Interviewer: The target is a bacterial nuclease: MTKRWVINASPIISLTKIDRIHLLEQLCDKMVIPQGVADEIKLGGYNDSAAIWIEKHAQPFIQPVSVIDPKVANWDLGLGESHVLSWAIEHSGYEAVLDDLAARKAAKVLQIPVRGTISVVILAKQQGFITSVREDLESLIEVGLRISPTLMKQAIALAGEA

The starting minibinder is: MSEEERQRRIEELREALERLPSQFYGQSIYFDELQEEEEEIEEEEEESEDPDSPYLRARRASLARREALNLAMIYYNDGRYDEAARELEAALA

Modelled complex:
Amino acid sequence: MTKRWVINASPIISLTKIDRIHLLEQLCDKMVIPQGVADEIKLGGYNDSAAIWIEKHAQPFIQPVSVIDPKVANWDLGLGESHVLSWAIEHSGYEAVLDDLAARKAAKVLQIPVRGTISVVILAKQQGFITSVREDLESLIEVGLRISPTLMKQAIALAGEA
Amino acid sequence: MSEEERQRRIEELREALERLPSQFYGQSIYFDELQEEEEEIEEEEEESEDPDSPYLRARRASLARREALNLAMIYYNDGRYDEAARELEAALA
Repeated sequence: MTKRWVINASPIISLTKIDRIHLLEQLCDKMVIPQGVADEIKLGGYNDSAAIWIEKHAQPFIQPVSVIDPKVANWDLGLGESHVLSWAIEHSGYEAVLDDLAARKAAKVLQIPVRGTISVVILAKQQGFITSVREDLESLIEVGLRISPTLMKQAIALAGEA
Repeated sequence: MSEEERQRRIEELREALERLPSQFYGQSIYFDELQEEEEEIEEEEEESEDPDSPYLRARRASLARREALNLAMIYYNDGRYDEAARELEAALA
């Protein structure tokens, strides 16, 4: 089975800040970044690592989303999140990669598979693409990701680390 | 500890974990559910006039118990039986 991901802004912003954006390509067979997500990231400015990555490297993955599905629109989400969920409704087999709680709740109600940035890092360790989930999550905390000590322990255990 | 005693303890741990109600414990999918629950509680605490209410404390306790059960299953599946037993004991206390 091929792994197909449609990616929201938060995972891209977080992973570029810690120099781990390459994990998205390593972990999935097909990656989509909706135009609305790319647009939101570009509004962060040219000195933002995510904006630079979008401009220089993301073009092959960017896809237009012409219609926001009415079932998604009812959730009053941001543009990028609305594009991500609309893509997943229109295209079977996609998992949404996003972090925002409201967007995750919408995905659950709409029966769209969802994965957060921390779970991406856990998967990367499980598949041997990084050496330490602890180190990468600590780096994410330094750049603004919130993770409780209890969830940190869960992630480390799930990754098979001491 | 003798090998016989260790095997008996492992079997007791396995039997205890098999009584757990969720077949999703110890999987990355359940991690996302624990994270979502913690974030929901945080939002309720931020919106509450009494973030230490009996209701919110009960939600925190329920989450902590589920986290310990999940850790117990993860450690058990990884052959880390002493760690699994400690987490299970904490969850059932």

Designer: All structures and binding outcomes here come from computation, not measurement.

Interviewer: The first candidate is Gln27→Val + Glu36→Tyr + Glu40→Ala + Glu87→Tyr. The binder's Gln27 grazes the target's Leu158, and the three glutamates pair with target lysines 108, 105 and 153, respectively.

Designer: It is predicted to diminish binding. Tyr36 lies against the target's Leu101, Arg104, Lys105 and Lys108, but the added packing probably cannot repay those lost salt bridges. Throughout, residues numbered above 93 are the target's, and the rest the binder's.

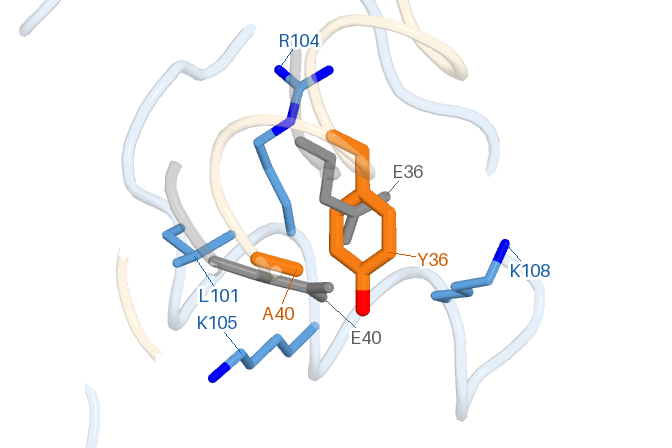
Glu36→Tyr and Glu40→Ala near Leu101, Arg104, Lys105 and Lys108, with old side chains gray, new ones orange and target residues blue. Each close-up shows one of several predicted models, with close polar atoms joined by dashes; a bond that most other predictions lack is treated as absent in the text.

Interviewer: What about Leu34→Asn + Ile74→Ser + Tyr75→Leu? Leu34 skims Leu151, while Ile74 and Tyr75 cover Ala157, with Ile74 also reaching Leu158.

Designer: The calculation strongly disfavors it and finds no reliable pose. Replacing two greasy side chains with polar ones may weaken both the interface and the binder's fold.

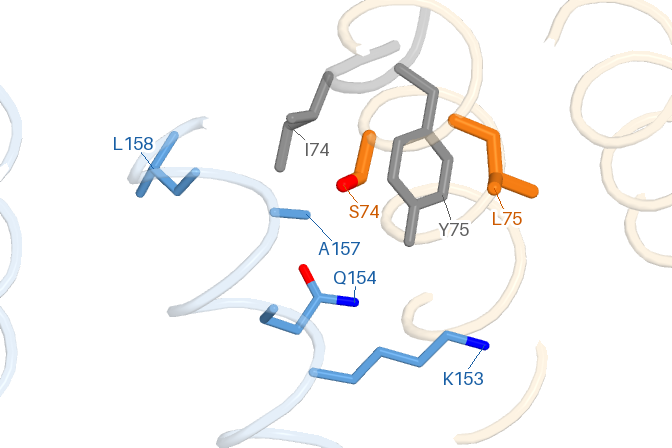
Ile74→Ser and Tyr75→Leu near Ala157 and Leu158, overlaid on the earlier pose.

Interviewer: And Asp32→Ser + Glu42→Gln + Glu43→Tyr + Glu67→His? Asp32 bonds to Arg104, Gly116 and Ser119, Glu42 pairs with Arg146, Glu43 touches Leu101, and Glu67 meets Thr150 and Gln154.

Designer: Predicted binding is essentially unchanged, so the starting design stays. Ser32 loses the aspartate's network, but Glu36 picks up Arg104, Glu46 picks up Arg146, and His67 adds packing on Leu151. These gains may offset the losses.

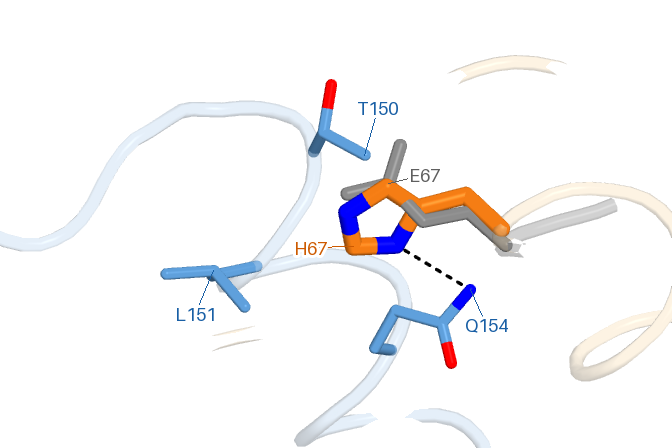
Glu67→His beside Thr150, Leu151 and Gln154.

Interviewer: Next is Asp32→Leu + Glu40→Asn + Glu42→Arg + Asn70→Gln. The three acids pair with Arg104, Lys105 and Arg146, and Asn70 hydrogen-bonds to Gln154.

Designer: This is predicted to diminish binding sharply, leaving the placement uncertain. Removing three negative charges and adding a positive one likely clashes with this basic surface.

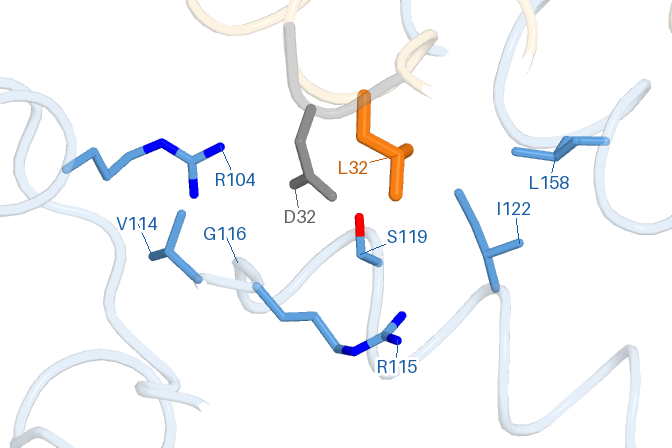
Asp32→Leu near Arg104, Gly116 and Ser119, overlaid on the earlier pose.

Interviewer: How does Glu67→Asp + Asn70→Asp + Leu71→Gly + Arg80→Glu fare? The first three residues contact Gln154, Leu71 also rests on Lys153, and Arg80 bonds to Glu161's backbone.

Designer: It is heavily disfavored by the calculation. Asp67 keeps its contacts, but the other three lose their hold. Glycine offers no side chain for packing and may also loosen the binder's third helix.

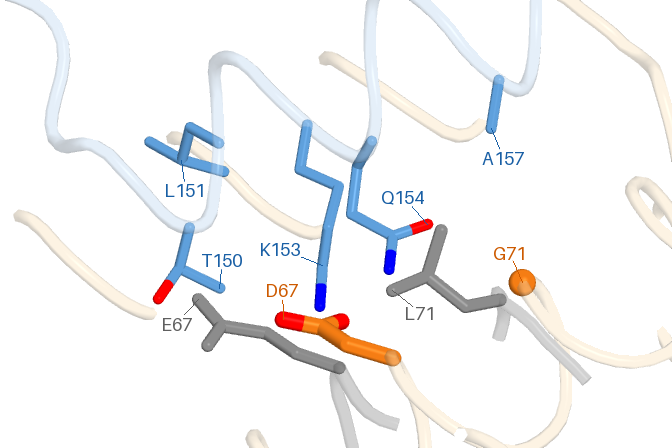
Glu67→Asp and Leu71→Gly near Thr150, Lys153 and Gln154.

Interviewer: Consider Glu36→Asp + Glu43→Phe + Glu87→Phe. Glu36 and Glu43 lie on Leu101, while Glu36 and Glu87 pair with Lys108 and Lys153.

Designer: A steep drop in binding is predicted. The binder shifts, and none of the new residues holds a lasting contact. Aspartate may be too short to reach Lys108, and phenylalanine cannot form a salt bridge.

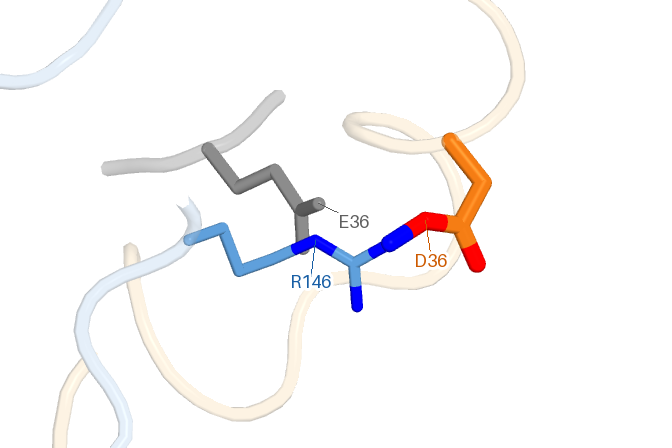
Glu36→Asp with the target's Arg146, the old binder overlaid on the new pose.

Interviewer: What of Glu11→Arg + Gln27→Ser + Ser28→Val + Ile29→Asp? Glu11 and Ile29 have no stable target contact, Gln27 grazes Leu158, and Ser28 brushes Arg115, Ser119 and Leu158.

Designer: This is predicted to boost binding and becomes the best design so far. Val28 nestles against Ser119, Leu123 and Leu158, and both Asp29 and Asp32 now pair with Arg115. Filling a greasy patch and matching the nearby charge probably help, since Arg11 and Ser27 add no contacts.

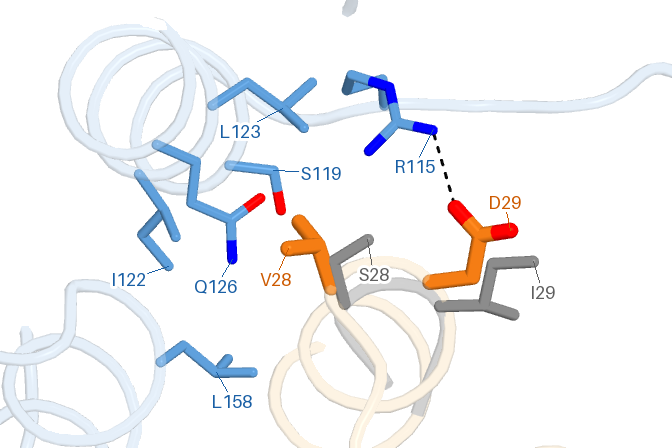
Ser28→Val and Ile29→Asp near Arg115, Ser119, Leu123 and Leu158.

Interviewer: On that background comes Glu36→Ile + Glu38→His + Leu71→His + Arg80→Leu. Glu36 pairs with Lys108, Glu38 bonds to Ser148, Leu71 rests on Lys153 and Gln154, and Arg80 skims Glu161.

Designer: The calculation disfavors it. Ile36 leans on Arg104 and both histidines still pack, but the Ser148 hydrogen bond and the salt bridges to Lys108 and Lys153 disappear, which may explain the decline.

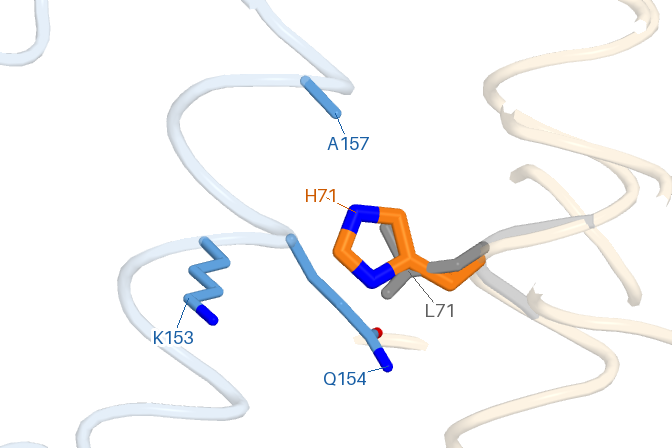
Leu71→His beside Lys153, Gln154 and Ala157.

Interviewer: Then Asp32→Arg + Glu43→Thr + Leu71→Gln? Asp32 now bridges Arg104 and Arg115, Glu43 touches Leu101, and Leu71 sits against Lys153 and Gln154.

Designer: It is predicted to diminish binding severely, and no dependable complex emerges. An arginine placed between two target arginines would plausibly be repelled.

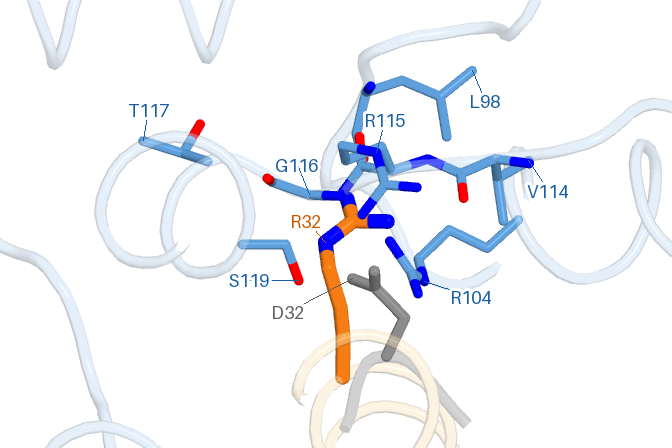
Asp32→Arg near Arg104 and Arg115, overlaid on the earlier pose.

Interviewer: How about Val28→Tyr + Glu38→Leu + Ile74→Val? Val28 fits against Ser119, Leu123 and Leu158, Glu38 meets Ser148 and Leu151, and Ile74 covers Ala157 and Leu158.

Designer: The calculation disfavors this by a wide margin. Tyr28 reaches Ile122 and Gln126 instead, both salt bridges to Arg115 break, and Leu38 cannot bond to Ser148. The ring may be too bulky for valine's niche.

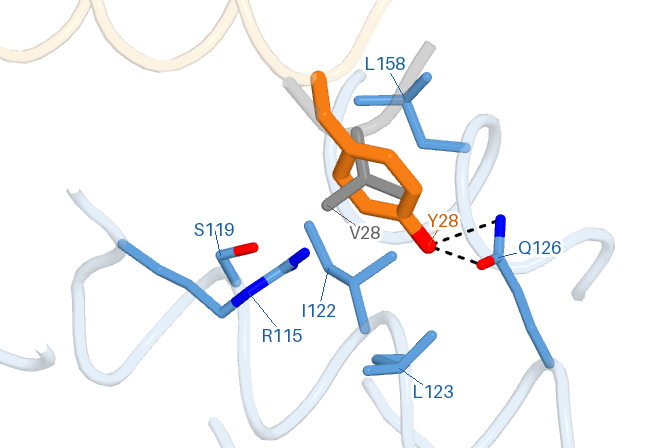
Val28→Tyr among Arg115, Ile122, Leu123 and Gln126.

Interviewer: And Glu38→Val + Glu39→Lys + Ile74→Leu? Here Glu38 bonds to Ser148, Glu39 lies on Leu101, and Ile74 on Ala157 and Leu158.

Designer: Predicted binding falls greatly. Leu74 keeps both partners and Lys39 bonds to Asp99's backbone, but the Ser148 bond goes, as do the Asp32–Arg115 and Glu87–Lys153 pairs. A less acidic binder probably suits this surface poorly.

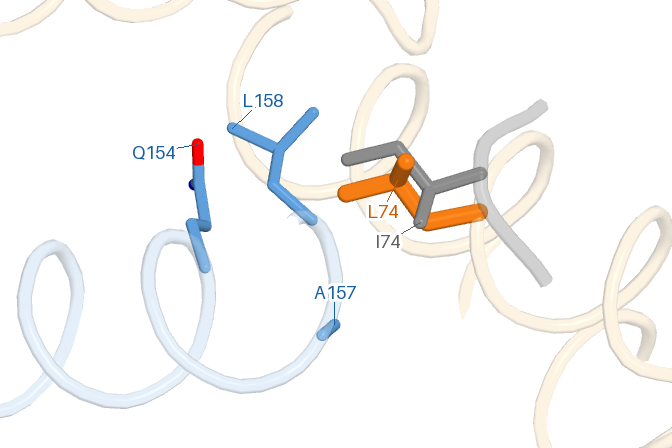
Ile74→Leu beside Gln154, Ala157 and Leu158.

Interviewer: Take Asp32→Ser + Glu40→Tyr + Leu71→Asn + Ile74→Thr. Asp32 holds its polar network, Glu40 touches Leu101 and Lys105, and Leu71 and Ile74 line the target helix bearing Gln154.

Designer: It is strongly disfavored by the calculation. Ser32 keeps only a backbone bond to Arg104, Asn71 and Thr74 lose contact, and Glu67 and Asn70 release Gln154. Since an earlier candidate tolerates Ser32, the lost hydrophobic packing is the likelier cause.

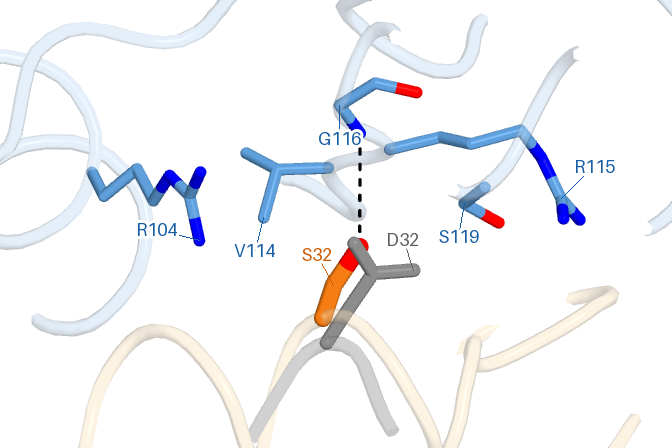
Asp32→Ser near Arg104, Arg115, Gly116 and Ser119.

Interviewer: What happens with Val28→Ile + Asp32→Glu + Glu89→Arg? Val28 occupies the Leu123 patch, Asp32 pairs with both arginines, and Glu89 has no steady partner.

Designer: The calculation sees little difference, so these are not carried forward. Ile28 adds Ile122, while Glu32 keeps the Gly116 and Ser119 hydrogen bonds but loses the salt bridges. Gain and loss may cancel.

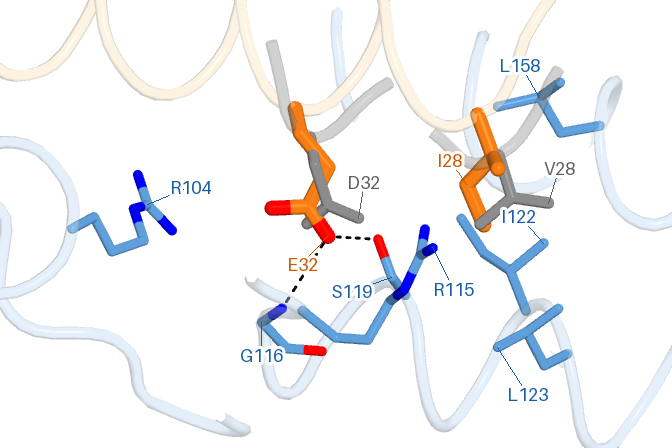
Val28→Ile and Asp32→Glu near Arg115, Gly116, Ser119 and Ile122.

Interviewer: And Glu36→Thr + Glu40→Asp + Glu67→Asn? Glu36 pairs with Lys108, Glu40 touches Leu101 and Lys105, and Glu67 rests on Thr150 with a backbone bond to Gln154.

Designer: The calculation favors it, making it the best design so far. Thr36 hydrogen-bonds to Arg104, Asp40 forms a salt bridge with Lys105, and Asn67 hydrogen-bonds to Gln154. These shorter polar side chains seem to fit their partners well, though no substitution can be credited alone.

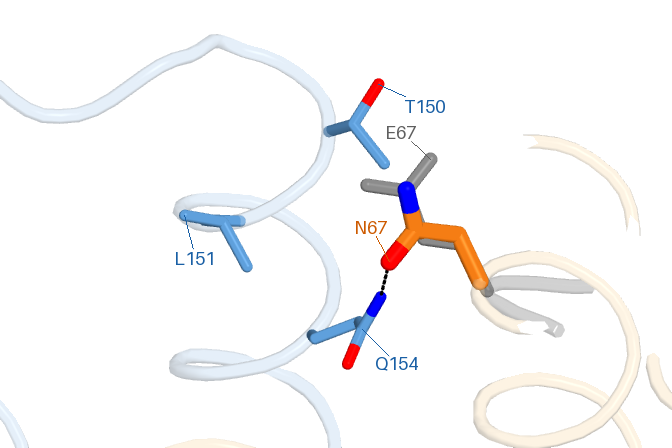
Glu67→Asn beside Thr150, Leu151 and Gln154.

Interviewer: From there, what does Val28→Asn + Glu39→Tyr + Asp40→Asn do? Val28 contacts Leu123 and Leu158, Glu39 touches Leu101, and Asp40 pairs with Lys105.

Designer: It is predicted to diminish binding. Tyr39 stays on Leu101, but Asn28 leaves the leucines for Gln126, Asn40 only hydrogen-bonds to Lys105, and Arg115 loses both salt bridges. Neutral amides appear to replace neither hydrophobic packing nor charge.

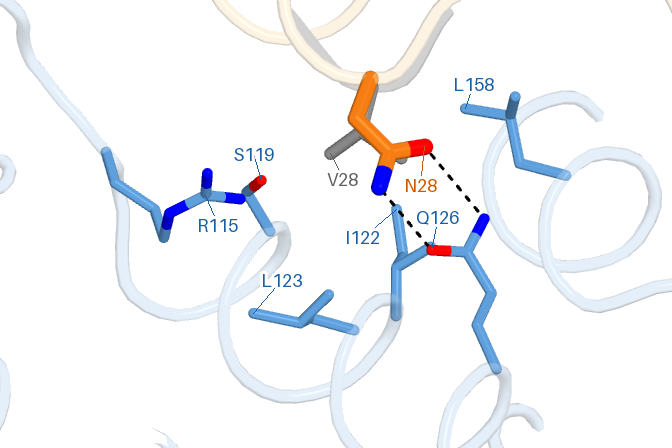
Val28→Asn near Arg115, Leu123, Gln126 and Leu158.

Interviewer: How about Glu39→Asp + Asp40→Ala + Leu71→Met + Ile74→Val? The acids meet Leu101 and Lys105, Leu71 meets Lys153 and Gln154, and Ile74 covers Ala157 and Leu158.

Designer: This one is disfavored by the calculation. Asp39 and Val74 keep their partners and Met71 adds Ala157, but Ala40 forfeits the salt bridge and Val28 slips off Leu158. Those losses probably outweigh the gain.

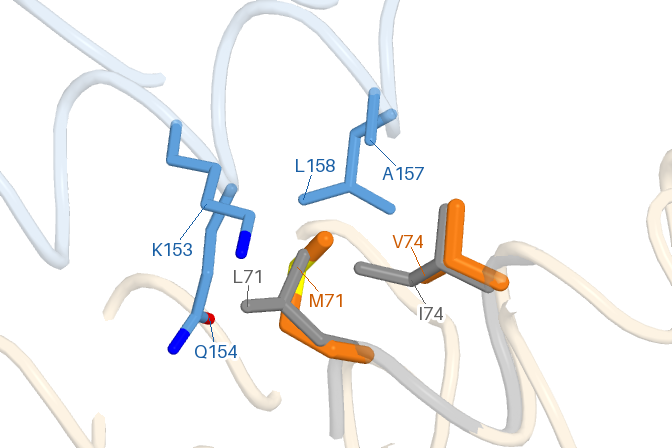
Leu71→Met and Ile74→Val beside Lys153, Gln154, Ala157 and Leu158.

Interviewer: And Gly26→Met + Glu39→Tyr + Asp40→Phe? Gly26 grazes Leu158, Glu39 lies on Leu101, and Asp40 pairs with Lys105.

Designer: Binding is predicted to diminish. Met26 gains nothing, while the two rings spread over Leu101, Arg104, Lys105 and Lys108. The Lys105 salt bridge and Val28's contact with Leu158 are lost, suggesting that broader coverage does not compensate.

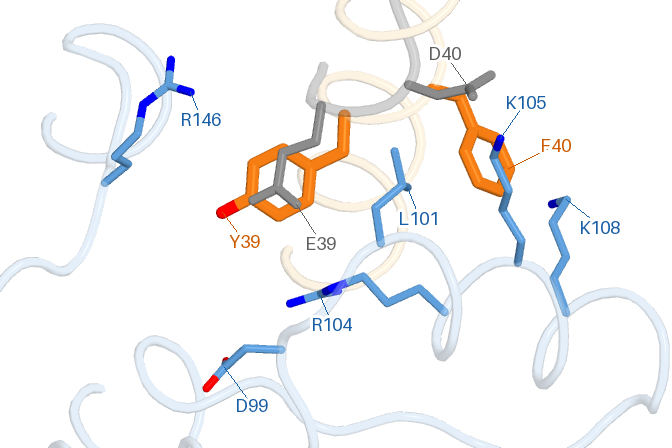
Glu39→Tyr and Asp40→Phe near Leu101, Arg104, Lys105 and Lys108.

Interviewer: Which design comes out best overall?

Designer: The one carrying Glu11→Arg + Gln27→Ser + Ser28→Val + Ile29→Asp + Glu36→Thr + Glu40→Asp + Glu67→Asn. It has a confidently modelled interface and is predicted to bind better than the start.

Its sequence is: MSEEERQRRIRELREALERLPSQFYGSVDYFDELQTEEEDIEEEEEESEDPDSPYLRARRASLARRNALNLAMIYYNDGRYDEAARELEAALA

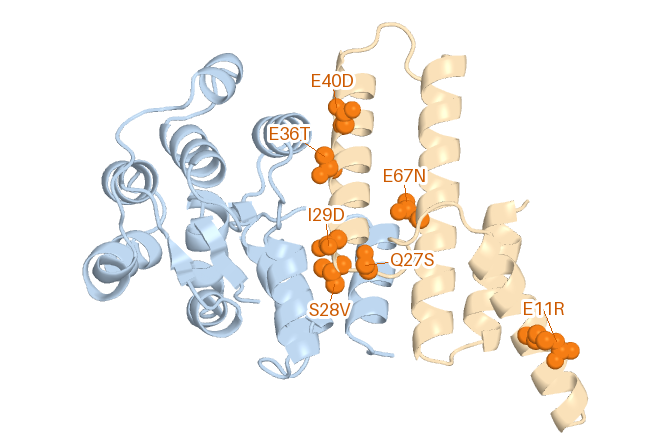
The final complex, with the target pale blue, the binder pale orange and the substituted side chains as orange spheres.

Interviewer: What does this target want from a binder?

Designer: The predictions favor a hydrophobic center bordered by acidic and polar groups. The binder's Phe31, never varied, sits against the target's Ile118, Ile122, Leu151, Ala155 and Leu158. Beside it, position 28 suits valine or isoleucine, while Leu71, Ile74 and Tyr75 cover the target helix from Lys153 to Leu158.

Around that center, they favor acids at binder positions 29, 32, 40, 42 and 87, facing the target's Arg115, Arg104, Lys105, Arg146 and Lys153. Thr36, Glu38, Asn67 and Asn70 supply hydrogen bonds to Arg104, Ser148 and Gln154.

The calculation disfavors candidates with positive charge at 32, 39 or 42, a ring or amide at 28, polar residues at 71 or 74, or aromatics replacing the acid at 40. Because substitutions always come in groups, each single-position preference remains an inference.